The starting design is a 64-residue helical minibinder that sits against a putative gamma-glutamylcyclotransferase from Acetobacteraceae.

Target sequence: MLLFLYGTLLDPRVLVRQSGEPALPRRLRPARLPGYARVALRGTPYPTLVARPGTVTEGALLRAGSAAYARLAAYEGADYRLVPVRVQTGRGPMRARAWMAPRWRTG

Starting binder sequence: MKLSEEQRELLEIDYAEYARDIRAMTPEEKREQLATFTEEERREFLEVYRRLFGPEAAEALAAL

Modelled complex:
């Protein structure tokens, strides 16, 4: 699974704890997601992405196998779903997926 | 922790998309992409690659 991370999982301590894989932080690669803005969920400090033309969200790409994917999906929880996105990298555009909460939870 | 059926299907779709991209690459580009995989991801990806393109294609990719 190729994931675009933009929130709490960018912290290497959180990534290791939640994925169970100490080597994953070194595999993070910088990436930019055009057309999305990082916003807080209403009443929480937790972020999501909302479509917003003319904006760019900075983050990182991570490749996760099935075990890491299962643990990270459990961390993100039922309120977040994986959404296909197109990111820009130092090696050009790539298809990835990002966890997003429903738009109606933002505010 | 185990994936749900829906999560497993999505992971397979994700691997299939990369398999099609990787198949079109030069041998050097393929080596660079495979070097980014964990051992688990490499093993899982090659199973999908084999199913899509056959055992000979998967063996050639693994030998890089």
């Amino acid at each position: 699974m190729l994931l675009f991370l933009y929130g709490t999982l960018l912290d290497p301590r959180v990534l290791v704890r939640q994925s169970g894989e100490p080597a994953l932080p070194r595999r993070l690669r910088p990436a930019r997601l055009p057309g999305y803005a990082r916003v807080a969920l209403r009443g929480t400090p937790y972020p999501t992405l909302v479509a917003r033309p003319g904006t760019v969200t900075e983050g990182a790409l991570l490749r996760a196998g099935s075990a890491a994917y299962a643990r990270l999906a459990a961390y993100e929880g039922a309120d977040y779903r994986l959404v296909p996105v197109r990111v820009q990298t130092g090696r050009g555009p790539m298809r990835a997926r990002a966890w997003m909460a429903p738009r109606w939870r933002t505010g | 922790m185990k994936l749900s059926e829906e999560q497993r299907e999505l992971l397979e779709i994700d691997y299939a998309e990369y398999a099609r991209d990787i198949r079109a690459m030069t041998p050097e580009e393929k080596r660079e992409q495979l070097a980014t995989f964990t051992e688990e991801e490499r093993r899982e990806f090659l199973e999908v690659y084999r199913r899509l393109f056959g055992p000979e294609a998967a063996e050639a990719l693994a030998a890089l």

The binder's opening loop and helix 1 lay mostly nonpolar side chains against the target's Met1, Tyr69 and Ala70, while acidic side chains reach target Arg95 and Arg97. Helix 2 meets target Arg27 and Arg91, and the following loop and helix 3 cover the target from Arg63 to Ser66. All structures and outcomes here are computed predictions about the interface, not measurements.

Round 1. Binder Tyr18, in helix 1, only grazes target Arg63. Would Tyr18→Asp hurt how this binder sticks?

Result: No, it is predicted to help, and this variant becomes the current lead. Asp18 forms a salt bridge with Arg63, and helix 3 gains hydrogen bonds to the target's backbone as binder Asp14 loses its own. A small polar side chain probably engages this arginine more easily than a bulky ring.

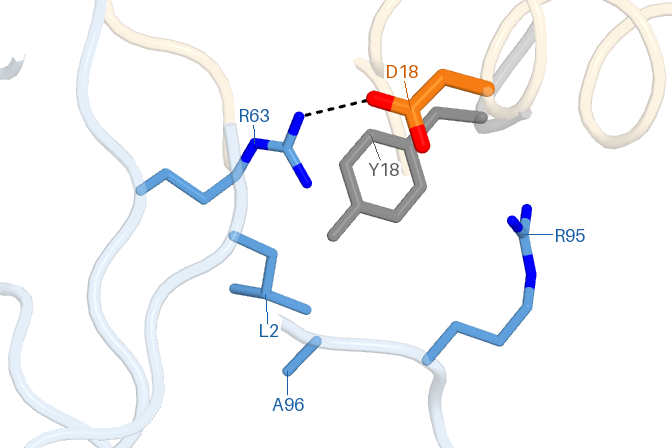
Tyr18→Asp, with the old side chain gray, the new one orange, and target residues including Arg63 and Arg95 blue. Each close-up shows one of several predicted models, with close polar atoms joined by dashes; only those that persist from model to model count as bonds in the text.

Round 2. Binder Gln7, in helix 1, rests against target Tyr69. Is Gln7→Glu an upgrade over the current lead?

Result: No, it is a large predicted downgrade. The binder no longer takes a reliable pose. Since the shape hardly changes, the likely problem is a negative charge beside the aromatic ring.

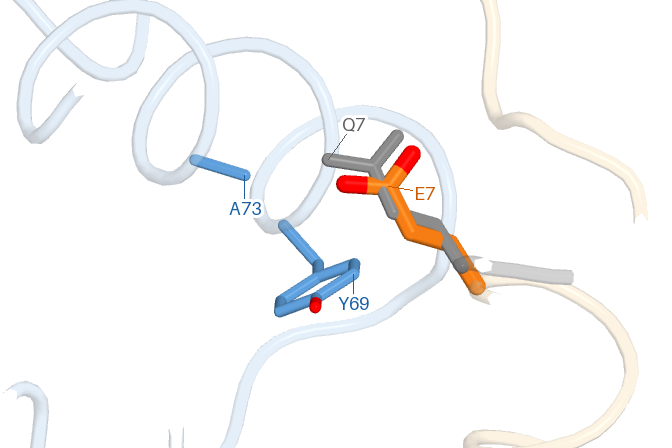
Gln7→Glu beside target Tyr69 and Ala73.

Round 3. Binder Glu44, in helix 3, hydrogen-bonds to the backbone and side chain of target Ser66. Is Glu44→Ser something I'd regret ordering?

Result: Probably; predicted binding gets much worse. Ser44 holds no steady contact and seems too short to reach Ser66. New polar contacts from helix 2 do not compensate.

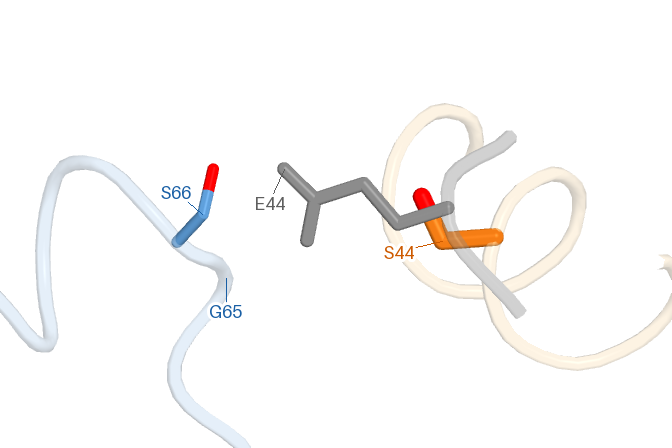
Glu44→Ser with target Gly65 and Ser66.

Round 4. Binder Leu3, in the opening loop, nestles against target Ser66, Tyr69 and Ala70. Is binding up, down or flat after Leu3→His?

Result: Sharply down in the prediction, with no trustworthy placement of the binder. A polar ring is probably a poor match for this largely nonpolar patch.

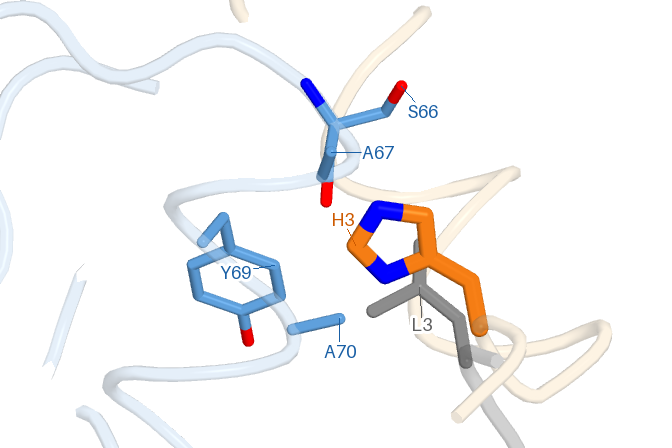
Leu3→His near target Ser66, Tyr69 and Ala70.

Round 5. Gln7→Met replaces the helix 1 amide lying on target Tyr69. Which label fits: beneficial, detrimental or neutral?

Result: Detrimental, by a wide predicted margin. Met7 keeps Tyr69 and adds target Ala70, but binder Met1 loses target Arg71, and binder Glu40 loses its hydrogen bond to the target's Ser66 backbone. With glutamate also faring badly, the site seems to prefer a neutral polar group.

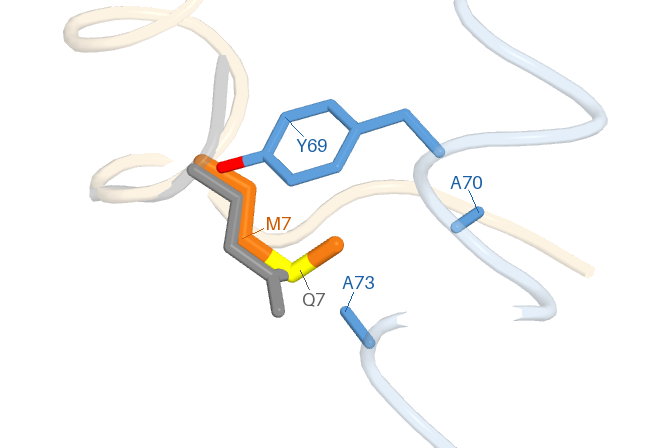
Gln7→Met alongside target Tyr69, Ala70 and Ala73.

Round 6. Binder Leu11, in helix 1, touches target Met1, Ser66 and Tyr69. Would Leu11→Val hurt binding?

Result: Yes, it is predicted to hurt badly. Val11 keeps only Tyr69, and binder Leu3 also loses Ser66. Valine probably lacks the length to fill this space, and it is less suited to a helix.

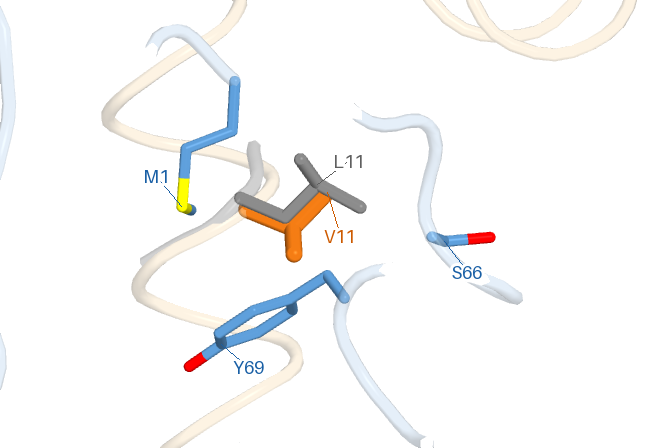
Leu11→Val with target Met1, Ser66 and Tyr69.

Round 7. Binder Glu40, in helix 3, touches target Gly65 and hydrogen-bonds to Ser66 and Ala67, but lies near the like charge of target Glu21. Is Glu40→Leu an upgrade?

Result: No, it is predicted to be a sideways move, so Glu40 stays. Leu40 only brushes Ser66 and Ala67. Relief from repulsion, with contacts gained elsewhere, may offset the lost hydrogen bonds.

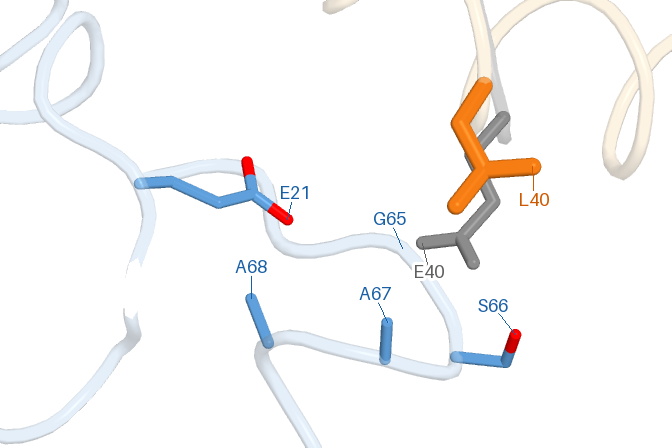
Glu40→Leu near target Glu21, Ser66 and Ala67.

Round 8. Binder Asp18, in helix 1, forms a salt bridge with target Arg63. Would I regret ordering Asp18→Ser?

Result: Not really; expected binding is about the same, and the current lead keeps Asp18. Ser18 hydrogen-bonds to Arg63, and binder Asp14 regains its bonds to the target's backbone. This suggests that a small polar group is enough here, even without a charge.

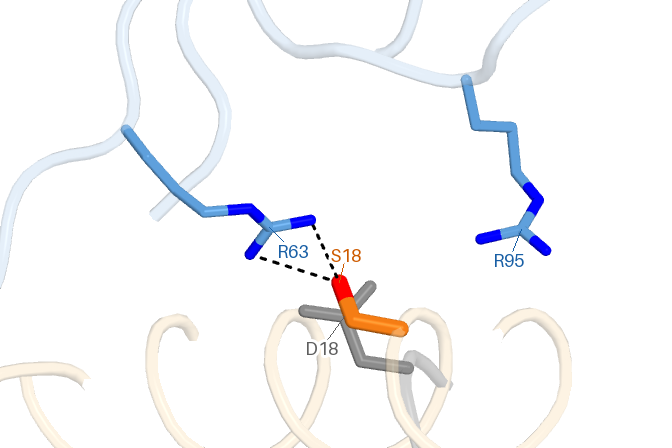
Asp18→Ser beside target Arg63 and Arg95.

Round 9. Binder Leu10, in helix 1, leans on target Met1 and Leu82. Up, down or flat: where does Leu10→Tyr send binding?

Result: Far down, according to the prediction, which finds no convincing pose. The larger, rigid ring may not fit where leucine does.

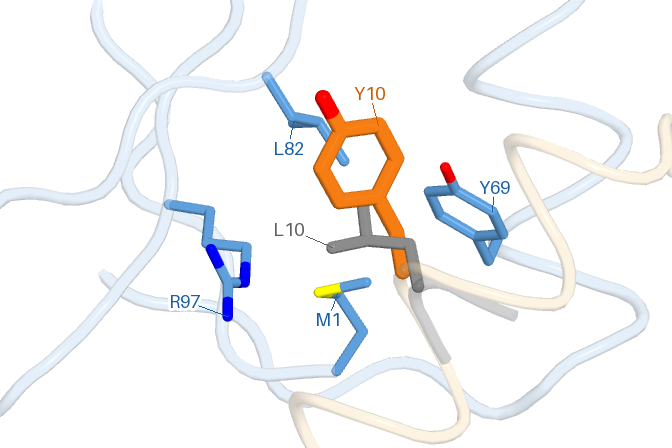
Leu10→Tyr with target Met1, Leu82 and Arg97.

Round 10. Binder Asp14, in helix 1, touches target Met1 and pairs with target Arg97. Is Asp14→Trp beneficial, detrimental or neutral?

Result: Strongly detrimental to predicted binding, leaving the binder's position uncertain. Tryptophan cannot form the salt bridge, and its bulk probably crowds the start of the target chain.

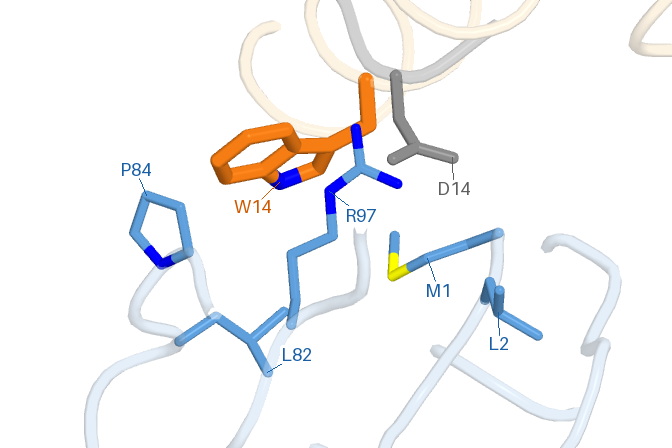
Asp14→Trp near target Met1, Leu2 and Arg97.

Round 11. Binder Thr38, in the loop after helix 2, skims target Arg27, Arg63 and Gly65. Would Thr38→Leu loosen the binder's hold?

Result: Yes, it is predicted to. Leu38 settles against target Leu24 and Arg27, but binder Glu40 loses its hydrogen bond to the target's Ser66 backbone. The added bulk may nudge helix 3 out of place.

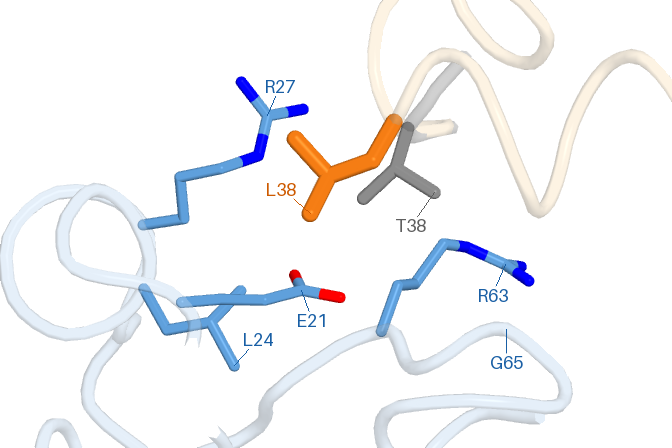
Thr38→Leu alongside target Leu24, Arg27 and Arg63.

Round 12. Binder Glu41, in helix 3, lies along target Arg63, Ala64 and Gly65, with a salt bridge to Arg63 and a hydrogen bond to the target's Met1 backbone. Is Glu41→Asp an upgrade?

Result: Yes, it is a predicted upgrade and joins Asp18 in the current lead. Asp41 covers the same stretch without either polar bond. Meanwhile, binder Leu10 regains target Arg97, binder Asp14 bonds to the target's Leu2 backbone, and binder Glu32 pairs with target Arg91. The shorter acid may let the whole binder seat better.

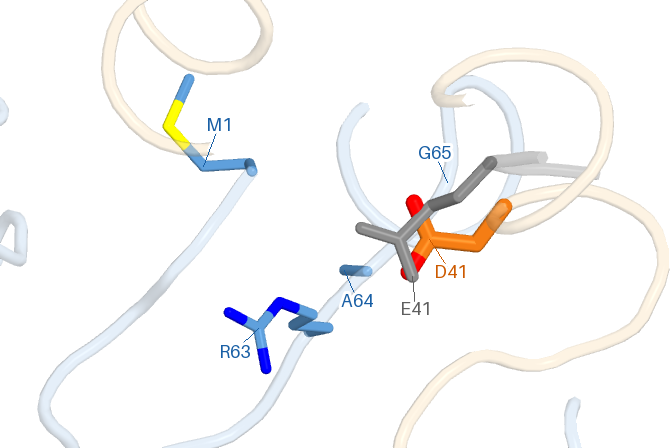
Glu41→Asp with target Met1, Arg63, Ala64 and Gly65.

Round 13. Binder Phe37, in the loop after helix 2, rests on target Arg63 while its backbone hydrogen-bonds to target Arg27. Is Phe37→Tyr an order I'd regret?

Result: Probably; modelled binding is far weaker. Tyr37 adds a hydrogen bond to Arg63, but binder Gln33 loses its bond to that arginine and binder Ala35 loses Arg27. The hydroxyl may disrupt an existing polar network.

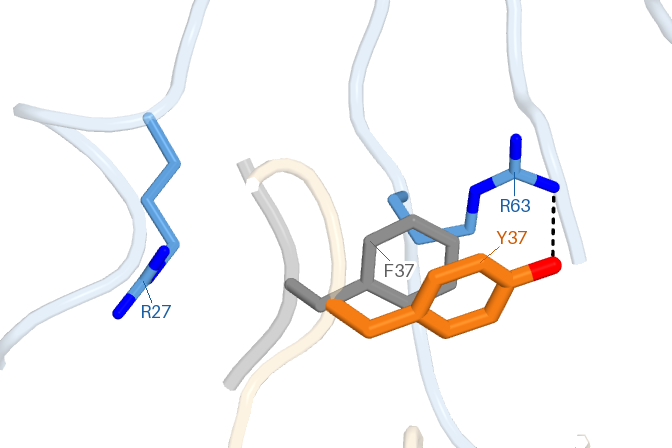
Phe37→Tyr beside target Arg27 and Arg63.

Round 14. Binder Tyr15, in helix 1, makes glancing contact with target Met1 and Ala64 through Ser66. Is binding up, down or flat after Tyr15→Thr?

Result: Down, as modelled. Thr15 has no lasting contact, and binder Asp41 comes away from target Arg63 and Ala64. The ring may brace its neighbors despite touching little itself.

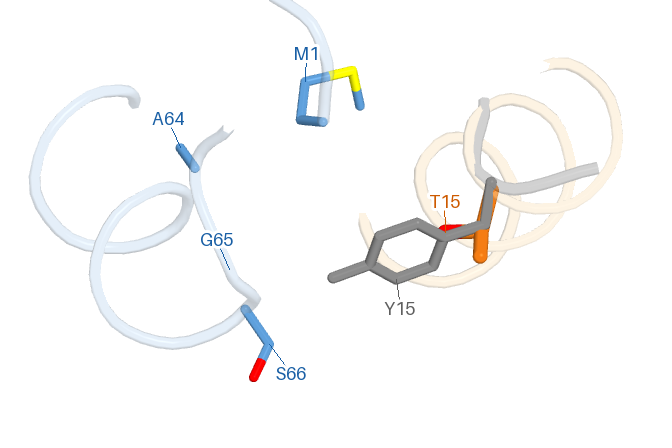
Tyr15→Thr near target Met1, Ala64, Gly65 and Ser66.

Round 15. Phe37→Asp replaces the loop residue that meets target Arg27 and Arg63. Which is it: beneficial, detrimental or neutral?

Result: Detrimental, with a large predicted loss. Despite its opposite charge, Asp37 scarcely reaches either arginine, and binder Asp41 also loses Arg63. This position seems to need nonpolar bulk against the arginine's long side chain.

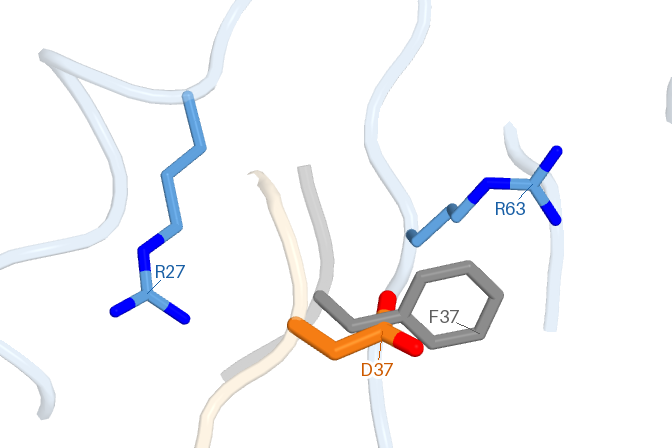
Phe37→Asp with target Arg27 and Arg63.

Round 16. Binder Gln33, in helix 2, hydrogen-bonds to target Arg63. Would Gln33→Glu hurt binding?

Result: Yes, it is expected to. Glu33 forms salt bridges with target Arg29, Arg63 and Arg91, yet the backbones of binder Ala35 and Phe37 let go of target Arg27, and binder Leu11 leaves target Tyr69. The new attraction may pull the binder away from a better fit.

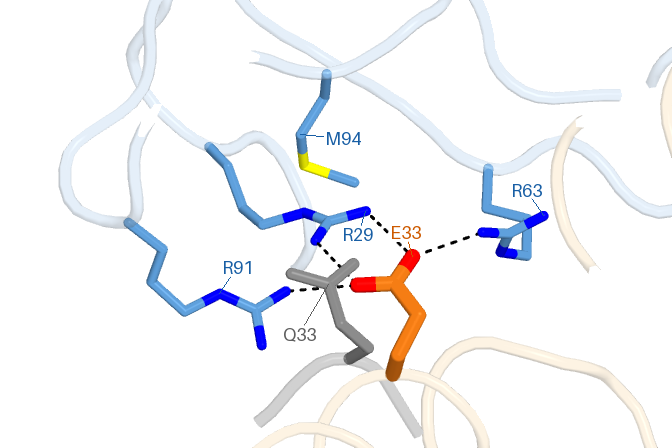
Gln33→Glu among target Arg29, Arg63 and Arg91.

Round 17. Binder Asp41, in helix 3, sits against target Arg63, Ala64 and Gly65. Is Asp41→Leu an upgrade over the current lead?

Result: No, it is a steep predicted downgrade. Leu41 touches the same residues, so the contacts do not explain the loss. A nonpolar group may simply suit this polar surface poorly.

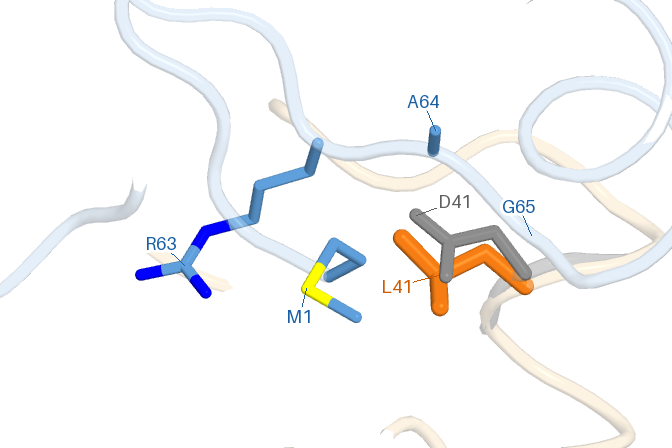
Asp41→Leu beside target Arg63, Ala64 and Gly65.

Round 18. Glu44→Asp shortens the helix 3 acid that hydrogen-bonds to target Ser66. Would I regret ordering it?

Result: Probably; computed binding falls a long way. Asp44 makes no stable contact, although binder Asp41 picks up the Ser66 backbone. As with serine, reach appears to be missing, and charge alone does not replace it.

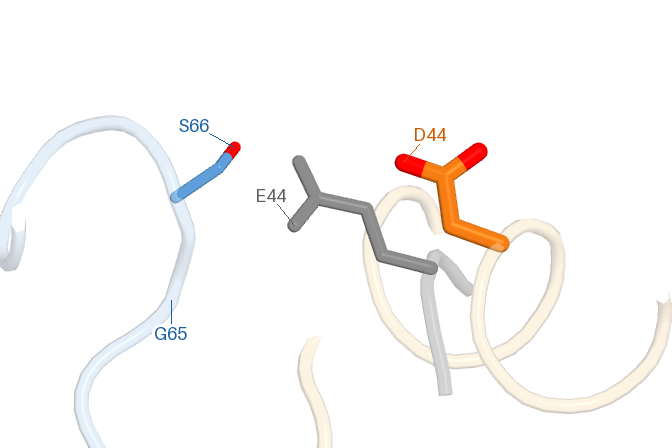
Glu44→Asp near target Gly65 and Ser66.

Round 19. Phe37→Met exchanges the loop's aromatic ring, which lies on target Arg63, for a flexible chain. Is binding up, down or flat?

Result: Up in the prediction, and the edit enters the current lead. Met37 keeps the Arg63 contact and the backbone hydrogen bond to target Arg27, while binder Gln33 now also presses against Arg63. A pliable nonpolar chain may leave its neighbor more room.

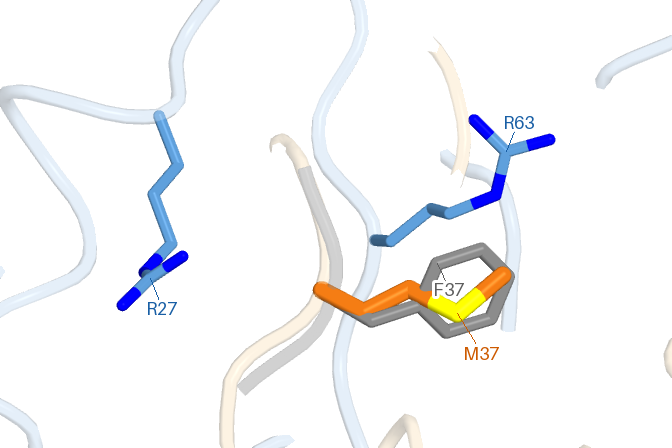
Phe37→Met alongside target Arg27 and Arg63.

The best design overall carries Tyr18→Asp, Glu41→Asp and Phe37→Met. It is predicted to bind far better than the start, with a confidently modelled interface.

Final binder sequence: MKLSEEQRELLEIDYAEDARDIRAMTPEEKREQLATMTEEDRREFLEVYRRLFGPEAAEALAAL

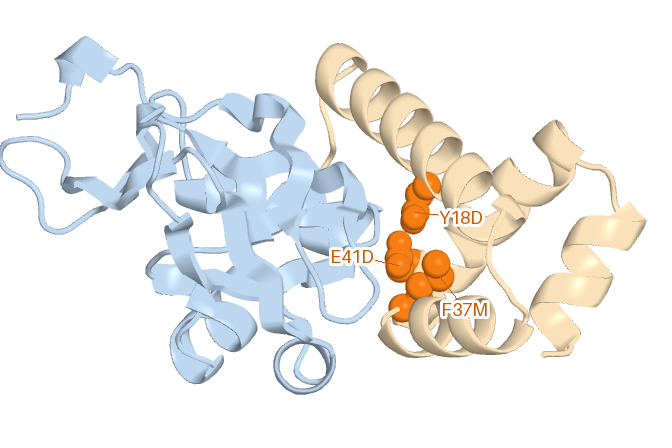
The final complex, with the target pale blue, the binder pale orange, and side chains that differ from the start as orange spheres.

What does this target want from a binder? Around the target's Met1, Tyr69 and Leu82, the predictions favor leucines at binder positions 3, 10 and 11, with neutral Gln7 and the Tyr15 ring nearby. They favor Asp14 facing target Arg97, and an acid as long as Glu44 to reach target Ser66. Around target Arg63, they prefer a small polar residue at binder position 18, neutral Gln33, flexible nonpolar Met37 and the short acid Asp41. Position 40 accepts glutamate or leucine.

The predictions weigh against added bulk at binder positions 10, 14 and 38, shorter side chains at 11, 15 and 44, polar groups at 3 and 37, and nonpolar replacements at 7 and 41. They also discourage acids at 7, 33 and 37: even on this arginine-rich surface, extra salt bridges can come with a poorer overall fit.